Reshaping an antibody against a DNA repair methyltransferase

The target, methylated-DNA--[protein]-cysteine S-methyltransferase from Pseudomonadota: MTARRSAHRIEENPAIQAIWDVVAQIPAGTVSTYGDVARAAGLPGRARQAGYALKHTPDGLHLPWHRVVGAGGKIVFPPGSSAFREQARRLRAEGVKVENGRVPRSALRLERLRGD

The starting antibody Fv, heavy and light: VH: EVQLQQSGPELVQPGASVKISCKTSGYIFTGYLMHWVKQSHGKSLEWIGGIYPFDGKTSYKQSFKDKATLTVDKSSSTAYMELNSLTSEDSAVYYCATQKLNYWGQGTLVTVSA VL: DILLTQSPAILSVSPGERVSFSCRASQSIGRLLHWFQQRINGSPRLLIEYASTLASGIPSRFSGSGSGTDFTLTINSVESEDIADYYCQQRKSKPLTFGSGTKLEIK

Modelled complex:
Amino acid sequence: MTARRSAHRIEENPAIQAIWDVVAQIPAGTVSTYGDVARAAGLPGRARQAGYALKHTPDGLHLPWHRVVGAGGKIVFPPGSSAFREQARRLRAEGVKVENGRVPRSALRLERLRGD
Amino acid sequence: EVQLQQSGPELVQPGASVKISCKTSGYIFTGYLMHWVKQSHGKSLEWIGGIYPFDGKTSYKQSFKDKATLTVDKSSSTAYMELNSLTSEDSAVYYCATQKLNYWGQGTLVTVSA
Amino acid sequence: DILLTQSPAILSVSPGERVSFSCRASQSIGRLLHWFQQRINGSPRLLIEYASTLASGIPSRFSGSGSGTDFTLTINSVESEDIADYYCQQRKSKPLTFGSGTKLEIK
């Protein structure tokens, strides 16, 4: 009962919707951090809330959740998990290097500059 | 400014195929999913599917899987939709639209003559 | 597929009147309901995202409300340029679906 209420509340929460809108605008071949996504959504300091929002992405929004990484370019899923492999696969398909569970810092800066 | 310019109207015979183009400018084409939408005369909008230009991955509404083929040409920032085995049921205006559905092409009228 | 039912099919009002468009979803979609305007011979135009967020460049006389299954688009003072068809669309799941539309006529 309560789990269903939680999922329903996420889809009705304006803060979550703001995070989804920011993520939807990240172009292929670029990445952002959870902190930067939260800041751009008007929620500075709410990196964990951005993570929670991305865990519950609606299929119909086509959100590029894989373009969001942790501080220092870290893929936050456990290494060897299916989620880790899927994120790495999608990033590599977009030309983003993934080495030792991280997107290199230079690639993050370079790709953000190109997106300008 | 974002622009989506579609190819002109098509008058075709039943059984033929048609390929509609959607040339884009003003945004990073490869960065976002492109939608295709059908509108039959006097009827609502119907989502056909979408294509992700970077890797060509597609998703289709089930009723369009055997009717429509979505492709892209990254070098010209152009999306394409091919409709095969045309019947009168395929006569409609077809639109391309950006991922958020906030920019739309002008539409391409396809008329399948009986 | 998520079915969206719009009512009525036709709204006929005088200039300056307040008008409301109804959209009902066959299952809960949270606030993942968007609204479009389509003028005669025009392409669809995004009006409202997430049930109530006004899209860029849309006049403030447009507003949206609702969540779950019942949604409303409102024009608080209708203008002649608002003559159009209005469609709701859900973004919860694929395939994306639109309502059947409501035609707005000005007397």

The site spans helical target residues, including E11, E12, Q17, W20, R67 and A93, and a loop from P58 to P64. All structures and binding effects here come from computation rather than experiment. Each chain is numbered sequentially, and binder residues are marked heavy or light. Every swap is made on the reference, the best design so far.

Q: Judge heavy Y52V: does predicted binding drop?

A: No, it holds steady. This CDR-H2 tyrosine rests against target A28 and R67 and hydrogen bonds to R67 and E94. Valine makes no lasting contact, so those interactions appear dispensable. Tyrosine stays.

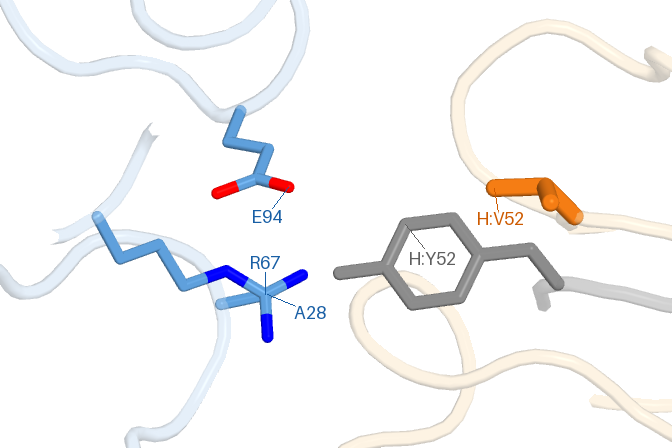
Heavy Y52V beside target A28, R67 and E94, with the old side chain gray, the new one orange and the target blue. The close-ups each come from a single predicted structure, whose polar contacts are dashed; the description keeps to bonds found in a majority of the models.

Q: What verdict would you give heavy L33S?

A: Unfavourable; predicted binding goes down. The CDR-H1 leucine lies against target H62, and with serine the complex cannot be modelled reliably. A small polar group probably covers that ring poorly.

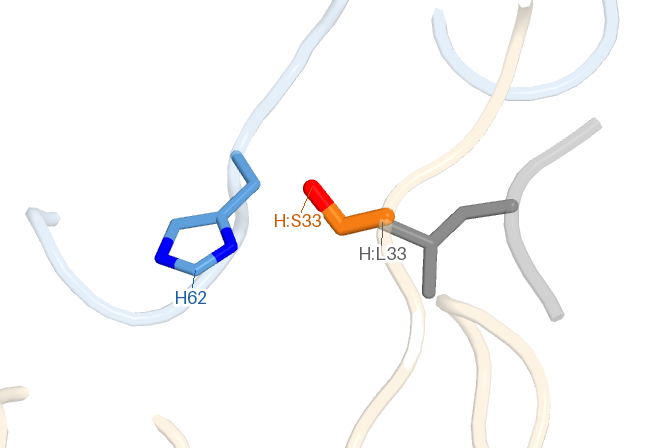
Heavy L33S with target H62.

Q: Were the binder to carry heavy G31L, how would it fare?

A: Likely far worse than the reference. This CDR-H1 glycine's backbone hydrogen bonds to target R67. Leucine yields no trustworthy pose, perhaps because its bulk prevents so close an approach.

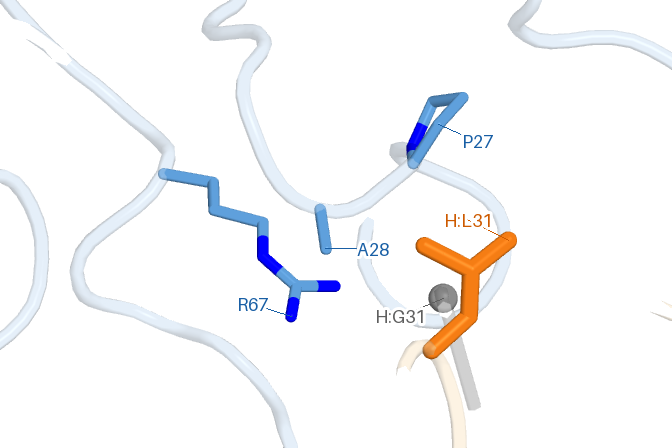
Heavy G31L near target P27, A28 and R67.

Q: Would light K92R disrupt binding?

A: No, modelled binding looks undisturbed. In CDR-L3, arginine keeps lysine's packing and salt bridge with target E11 and its backbone bond to G60, though the one to D59 goes. Either positive residue seems to serve, and lysine stays.

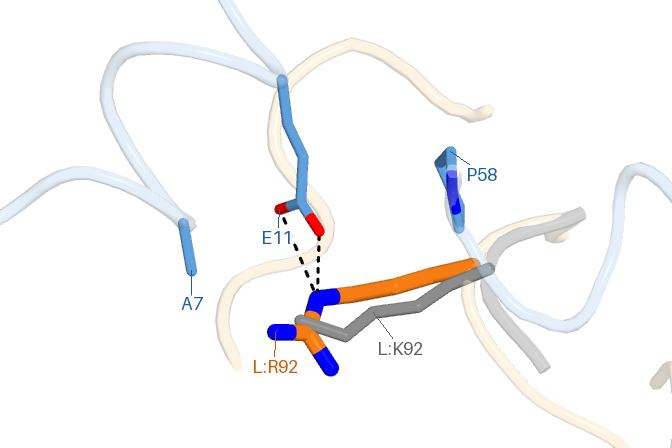
Light K92R with target A7, E11 and P58.

Q: Does light G30D retain, exceed or fall short of the reference's binding?

A: It is predicted to fall far short. This CDR-L1 glycine just grazes target E11 and E12. Aspartate leaves the binding pose uncertain, plausibly because those glutamates repel another negative charge.

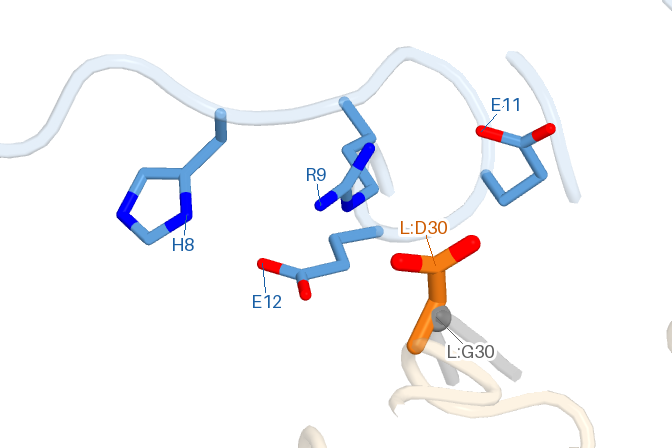
Light G30D near target R9, E11 and E12.

Q: Judge light K92Q: does predicted binding drop?

A: Yes, it drops. Neutral glutamine loses the salt bridge to target E11 and the backbone bonds to D59 and G60, and only brushes the surface. Since arginine is tolerated, positive charge probably helps seat this loop.

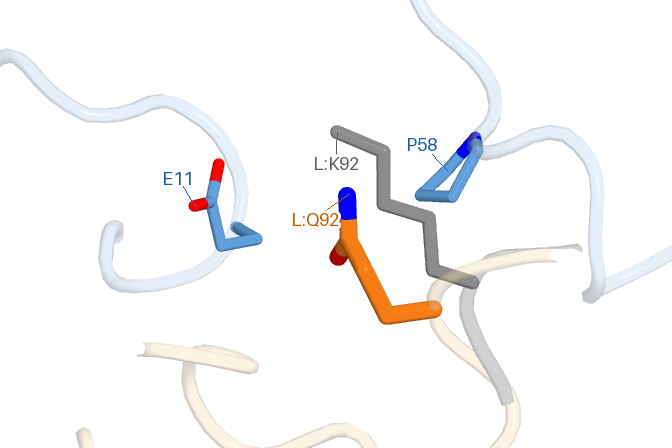
Light K92Q with target E11 and P58.

Q: What verdict would you give heavy K57Y?

A: Strongly unfavourable; predicted binding falls sharply. The CDR-H2 lysine sits near target R89, so removing its charge might seem helpful, yet tyrosine gives no dependable pose. The contacts don't explain this.

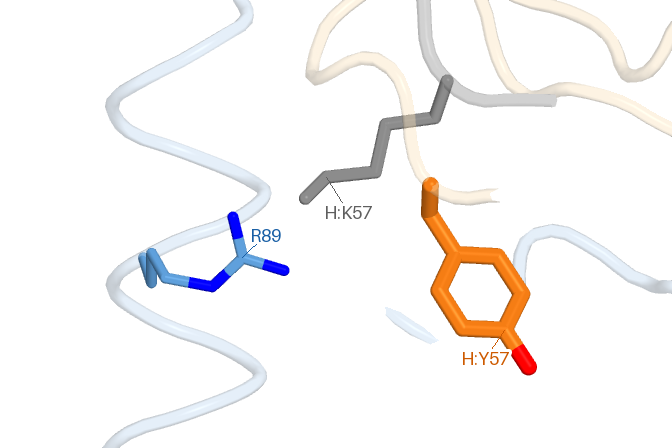
Heavy K57Y with target R89.

Q: Were the binder to carry heavy Y32D, how would it fare?

A: Likely better than the reference, which it replaces. The CDR-H1 tyrosine leans on target Q25 and P27 and hydrogen bonds to the Q25 backbone. Aspartate trades these for a salt bridge with R67, a plausible source of the gain. Elsewhere, light S28 and light R91 gain hydrogen bonds to target E12 and H62 respectively, and heavy K57 no longer sits near R89.

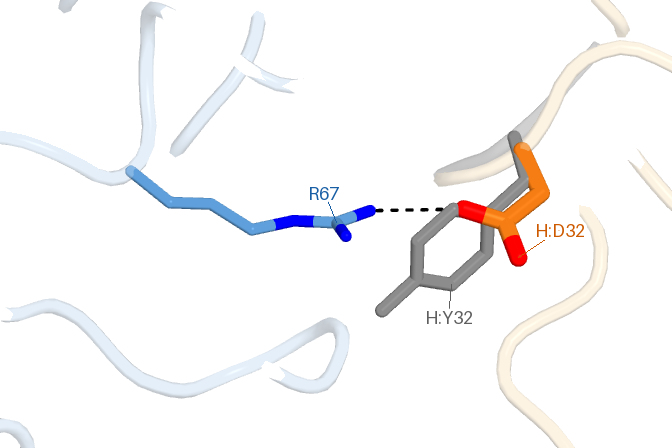
Heavy Y32D with target R67, the old binder laid onto the new pose.

Q: Would heavy T30I disrupt binding?

A: No, it enhances predicted binding and is carried forward. In CDR-H1, threonine touches target A93 and hydrogen bonds to its backbone. Isoleucine keeps only the packing, and light R91 loses its bond to target H62. A nonpolar side chain may simply suit alanine's methyl group better.

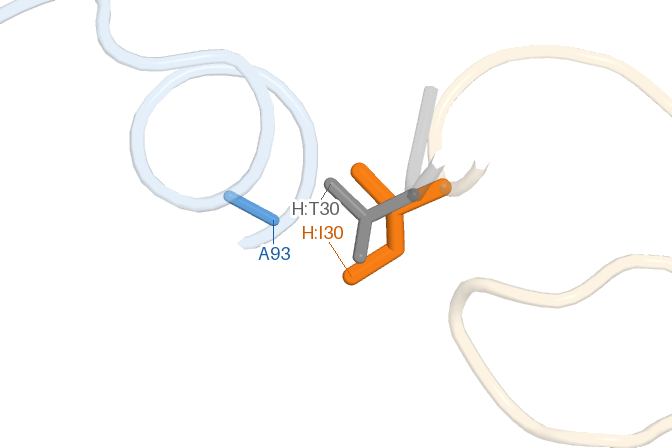
Heavy T30I with target A93.

Q: Does heavy L33I retain, exceed or fall short of the reference's binding?

A: It retains it, in the model. Isoleucine meets target H62 as leucine does. Given serine's result, hydrophobic bulk seems to matter more than branching. Leucine stays.

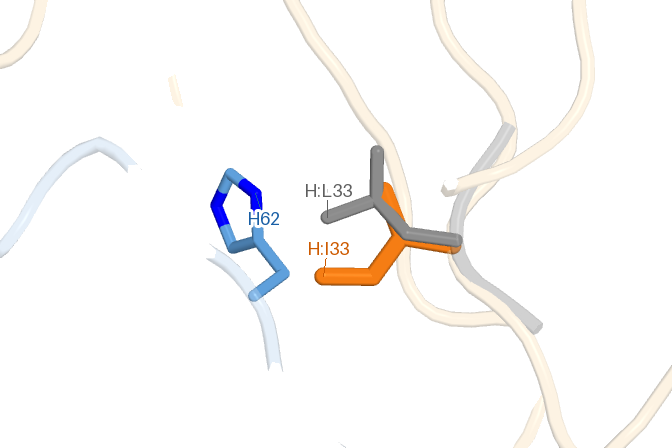
Heavy L33I with target H62.

Q: Judge heavy I28T: does predicted binding drop?

A: No, it stays level. This CDR-H1 isoleucine now lies against target A28 and E94, while the smaller threonine reaches only A28. Some light-chain contacts rearrange too, with no clear net effect, so isoleucine remains.

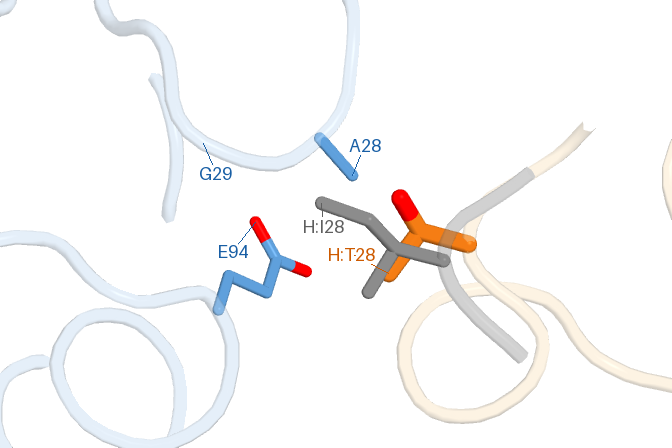
Heavy I28T with target A28, G29 and E94.

Q: What verdict would you give light K94G?

A: Unfavourable; computed binding declines. The CDR-L3 lysine rests on target D59 and hydrogen bonds to it through its backbone. Glycine only skims G60, and light K92 also loses its backbone bond to D59. Lost packing and a floppier loop could both contribute.

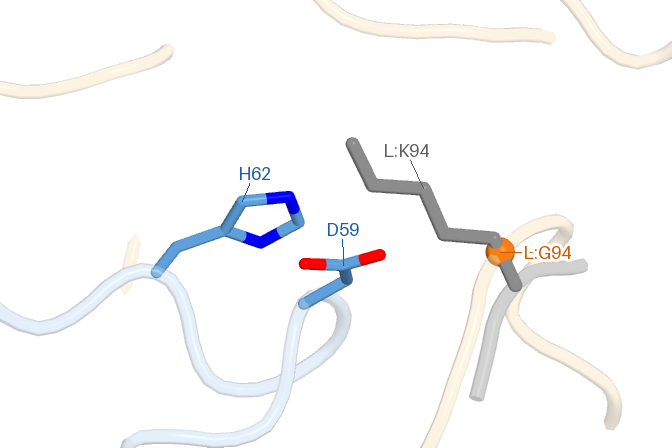
Light K94G with target D59 and H62.

Q: Were the binder to carry light G30Y, how would it fare?

A: Likely better, and it becomes the reference. Where glycine hardly reaches target E11 and E12, tyrosine lies against both, plus Q17 and W20. Its broad, uncharged ring seems to fill unused space. Nearby, light R31 gains a backbone bond to target Q17 and light Y50 reaches A24, although light S28 and light R91 lose bonds to E12 and G60 respectively.

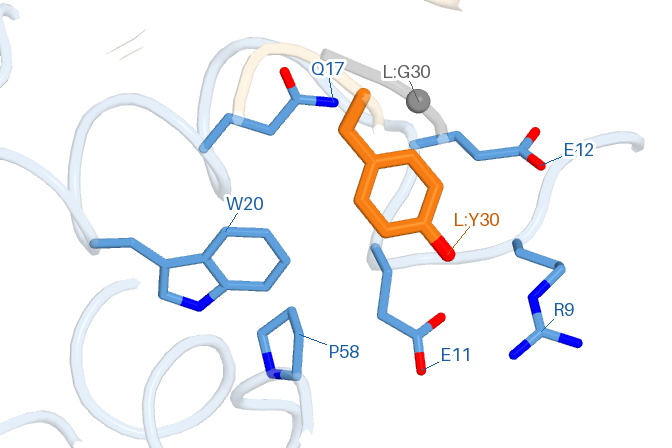
Light G30Y with target E11, E12, Q17 and W20.

Q: Would light Y30S disrupt binding?

A: Yes, predicted binding weakens. Serine still touches target E11 and E12 and hydrogen bonds to the E11 backbone, but misses Q17 and W20. Light Y50 also leaves target W20 and A24. A regained salt bridge between light K92 and target E11 apparently cannot replace that packing.

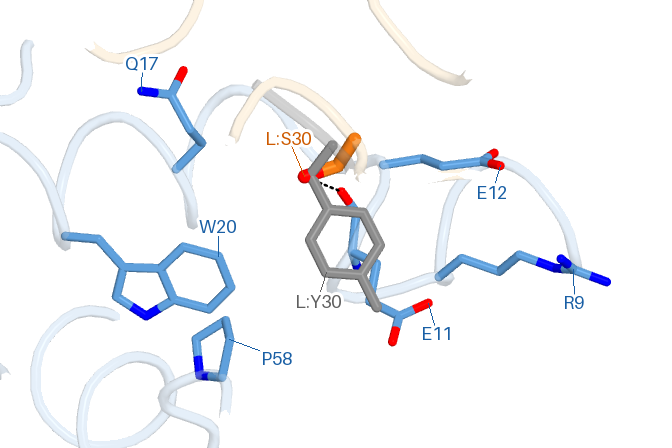
Light Y30S with target E11, E12, Q17 and W20.

Q: Does light L32V retain, exceed or fall short of the reference's binding?

A: It is expected to retain it. This CDR-L1 leucine nestles against target W20, P58 and L61. The shorter valine gives up P58 but keeps W20 and L61, which seems enough. Leucine stays.

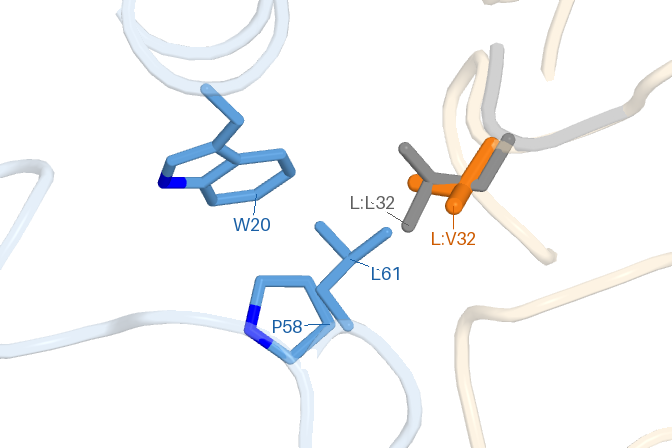
Light L32V with target W20, P58 and L61.

Q: Judge light Y30R: does predicted binding drop?

A: Yes, it drops. Arginine might seem a match for the target's glutamates, but it merely rests against E11, forming no salt bridge and giving up E12, Q17 and W20. Heavy K100 also loses a hydrogen bond to target Q25. Broad coverage appears more valuable here than positive charge.

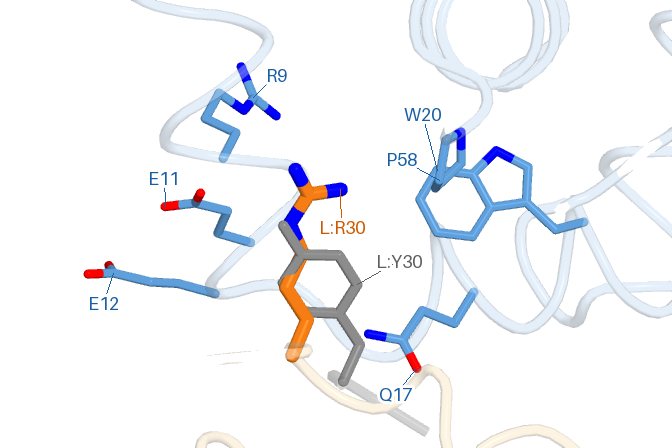
Light Y30R with target E11, E12, Q17 and W20.

The best design overall carries heavy Y32D + heavy T30I + light G30Y. It is predicted to bind far better than the start, with a confidently modelled interface.

Its sequence: VH: EVQLQQSGPELVQPGASVKISCKTSGYIFIGDLMHWVKQSHGKSLEWIGGIYPFDGKTSYKQSFKDKATLTVDKSSSTAYMELNSLTSEDSAVYYCATQKLNYWGQGTLVTVSA VL: DILLTQSPAILSVSPGERVSFSCRASQSIYRLLHWFQQRINGSPRLLIEYASTLASGIPSRFSGSGSGTDFTLTINSVESEDIADYYCQQRKSKPLTFGSGTKLEIK

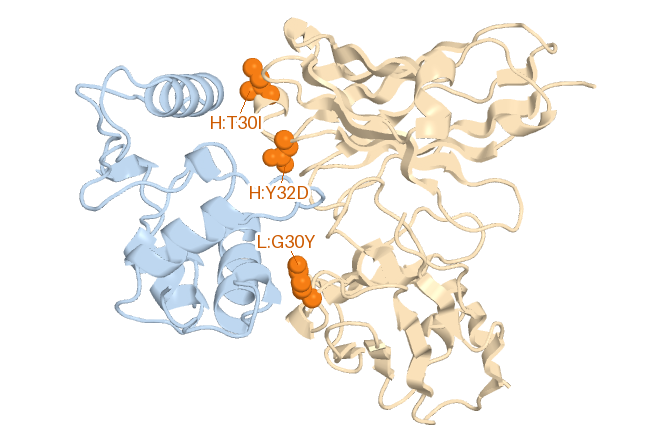
The final complex, with the target pale blue, the binder pale orange and the changed side chains as orange spheres.

What does this target want? On the heavy chain, the predictions favor a compact CDR-H1 arrangement: nonpolar isoleucine at 30 against target A93, glycine at 31 and aspartate at 32 engaging R67, and leucine or isoleucine at 33 against H62. Heavy 28 and 52 look more forgiving.

On the light chain, they favor tyrosine at 30 spanning target E11, E12, Q17 and W20, with leucine or valine at 32 against W20 and L61. Light 92 does best with lysine or arginine, although its final contacts are backbone bonds to target D59 and G60, and lysine at light 94 helps hold the same loop.

The predictions argue most strongly against leucine at heavy 31, tyrosine at heavy 57 and aspartate at light 30. They also discourage serine at heavy 33, glutamine at light 92, glycine at light 94, and trading the light 30 ring for serine or arginine.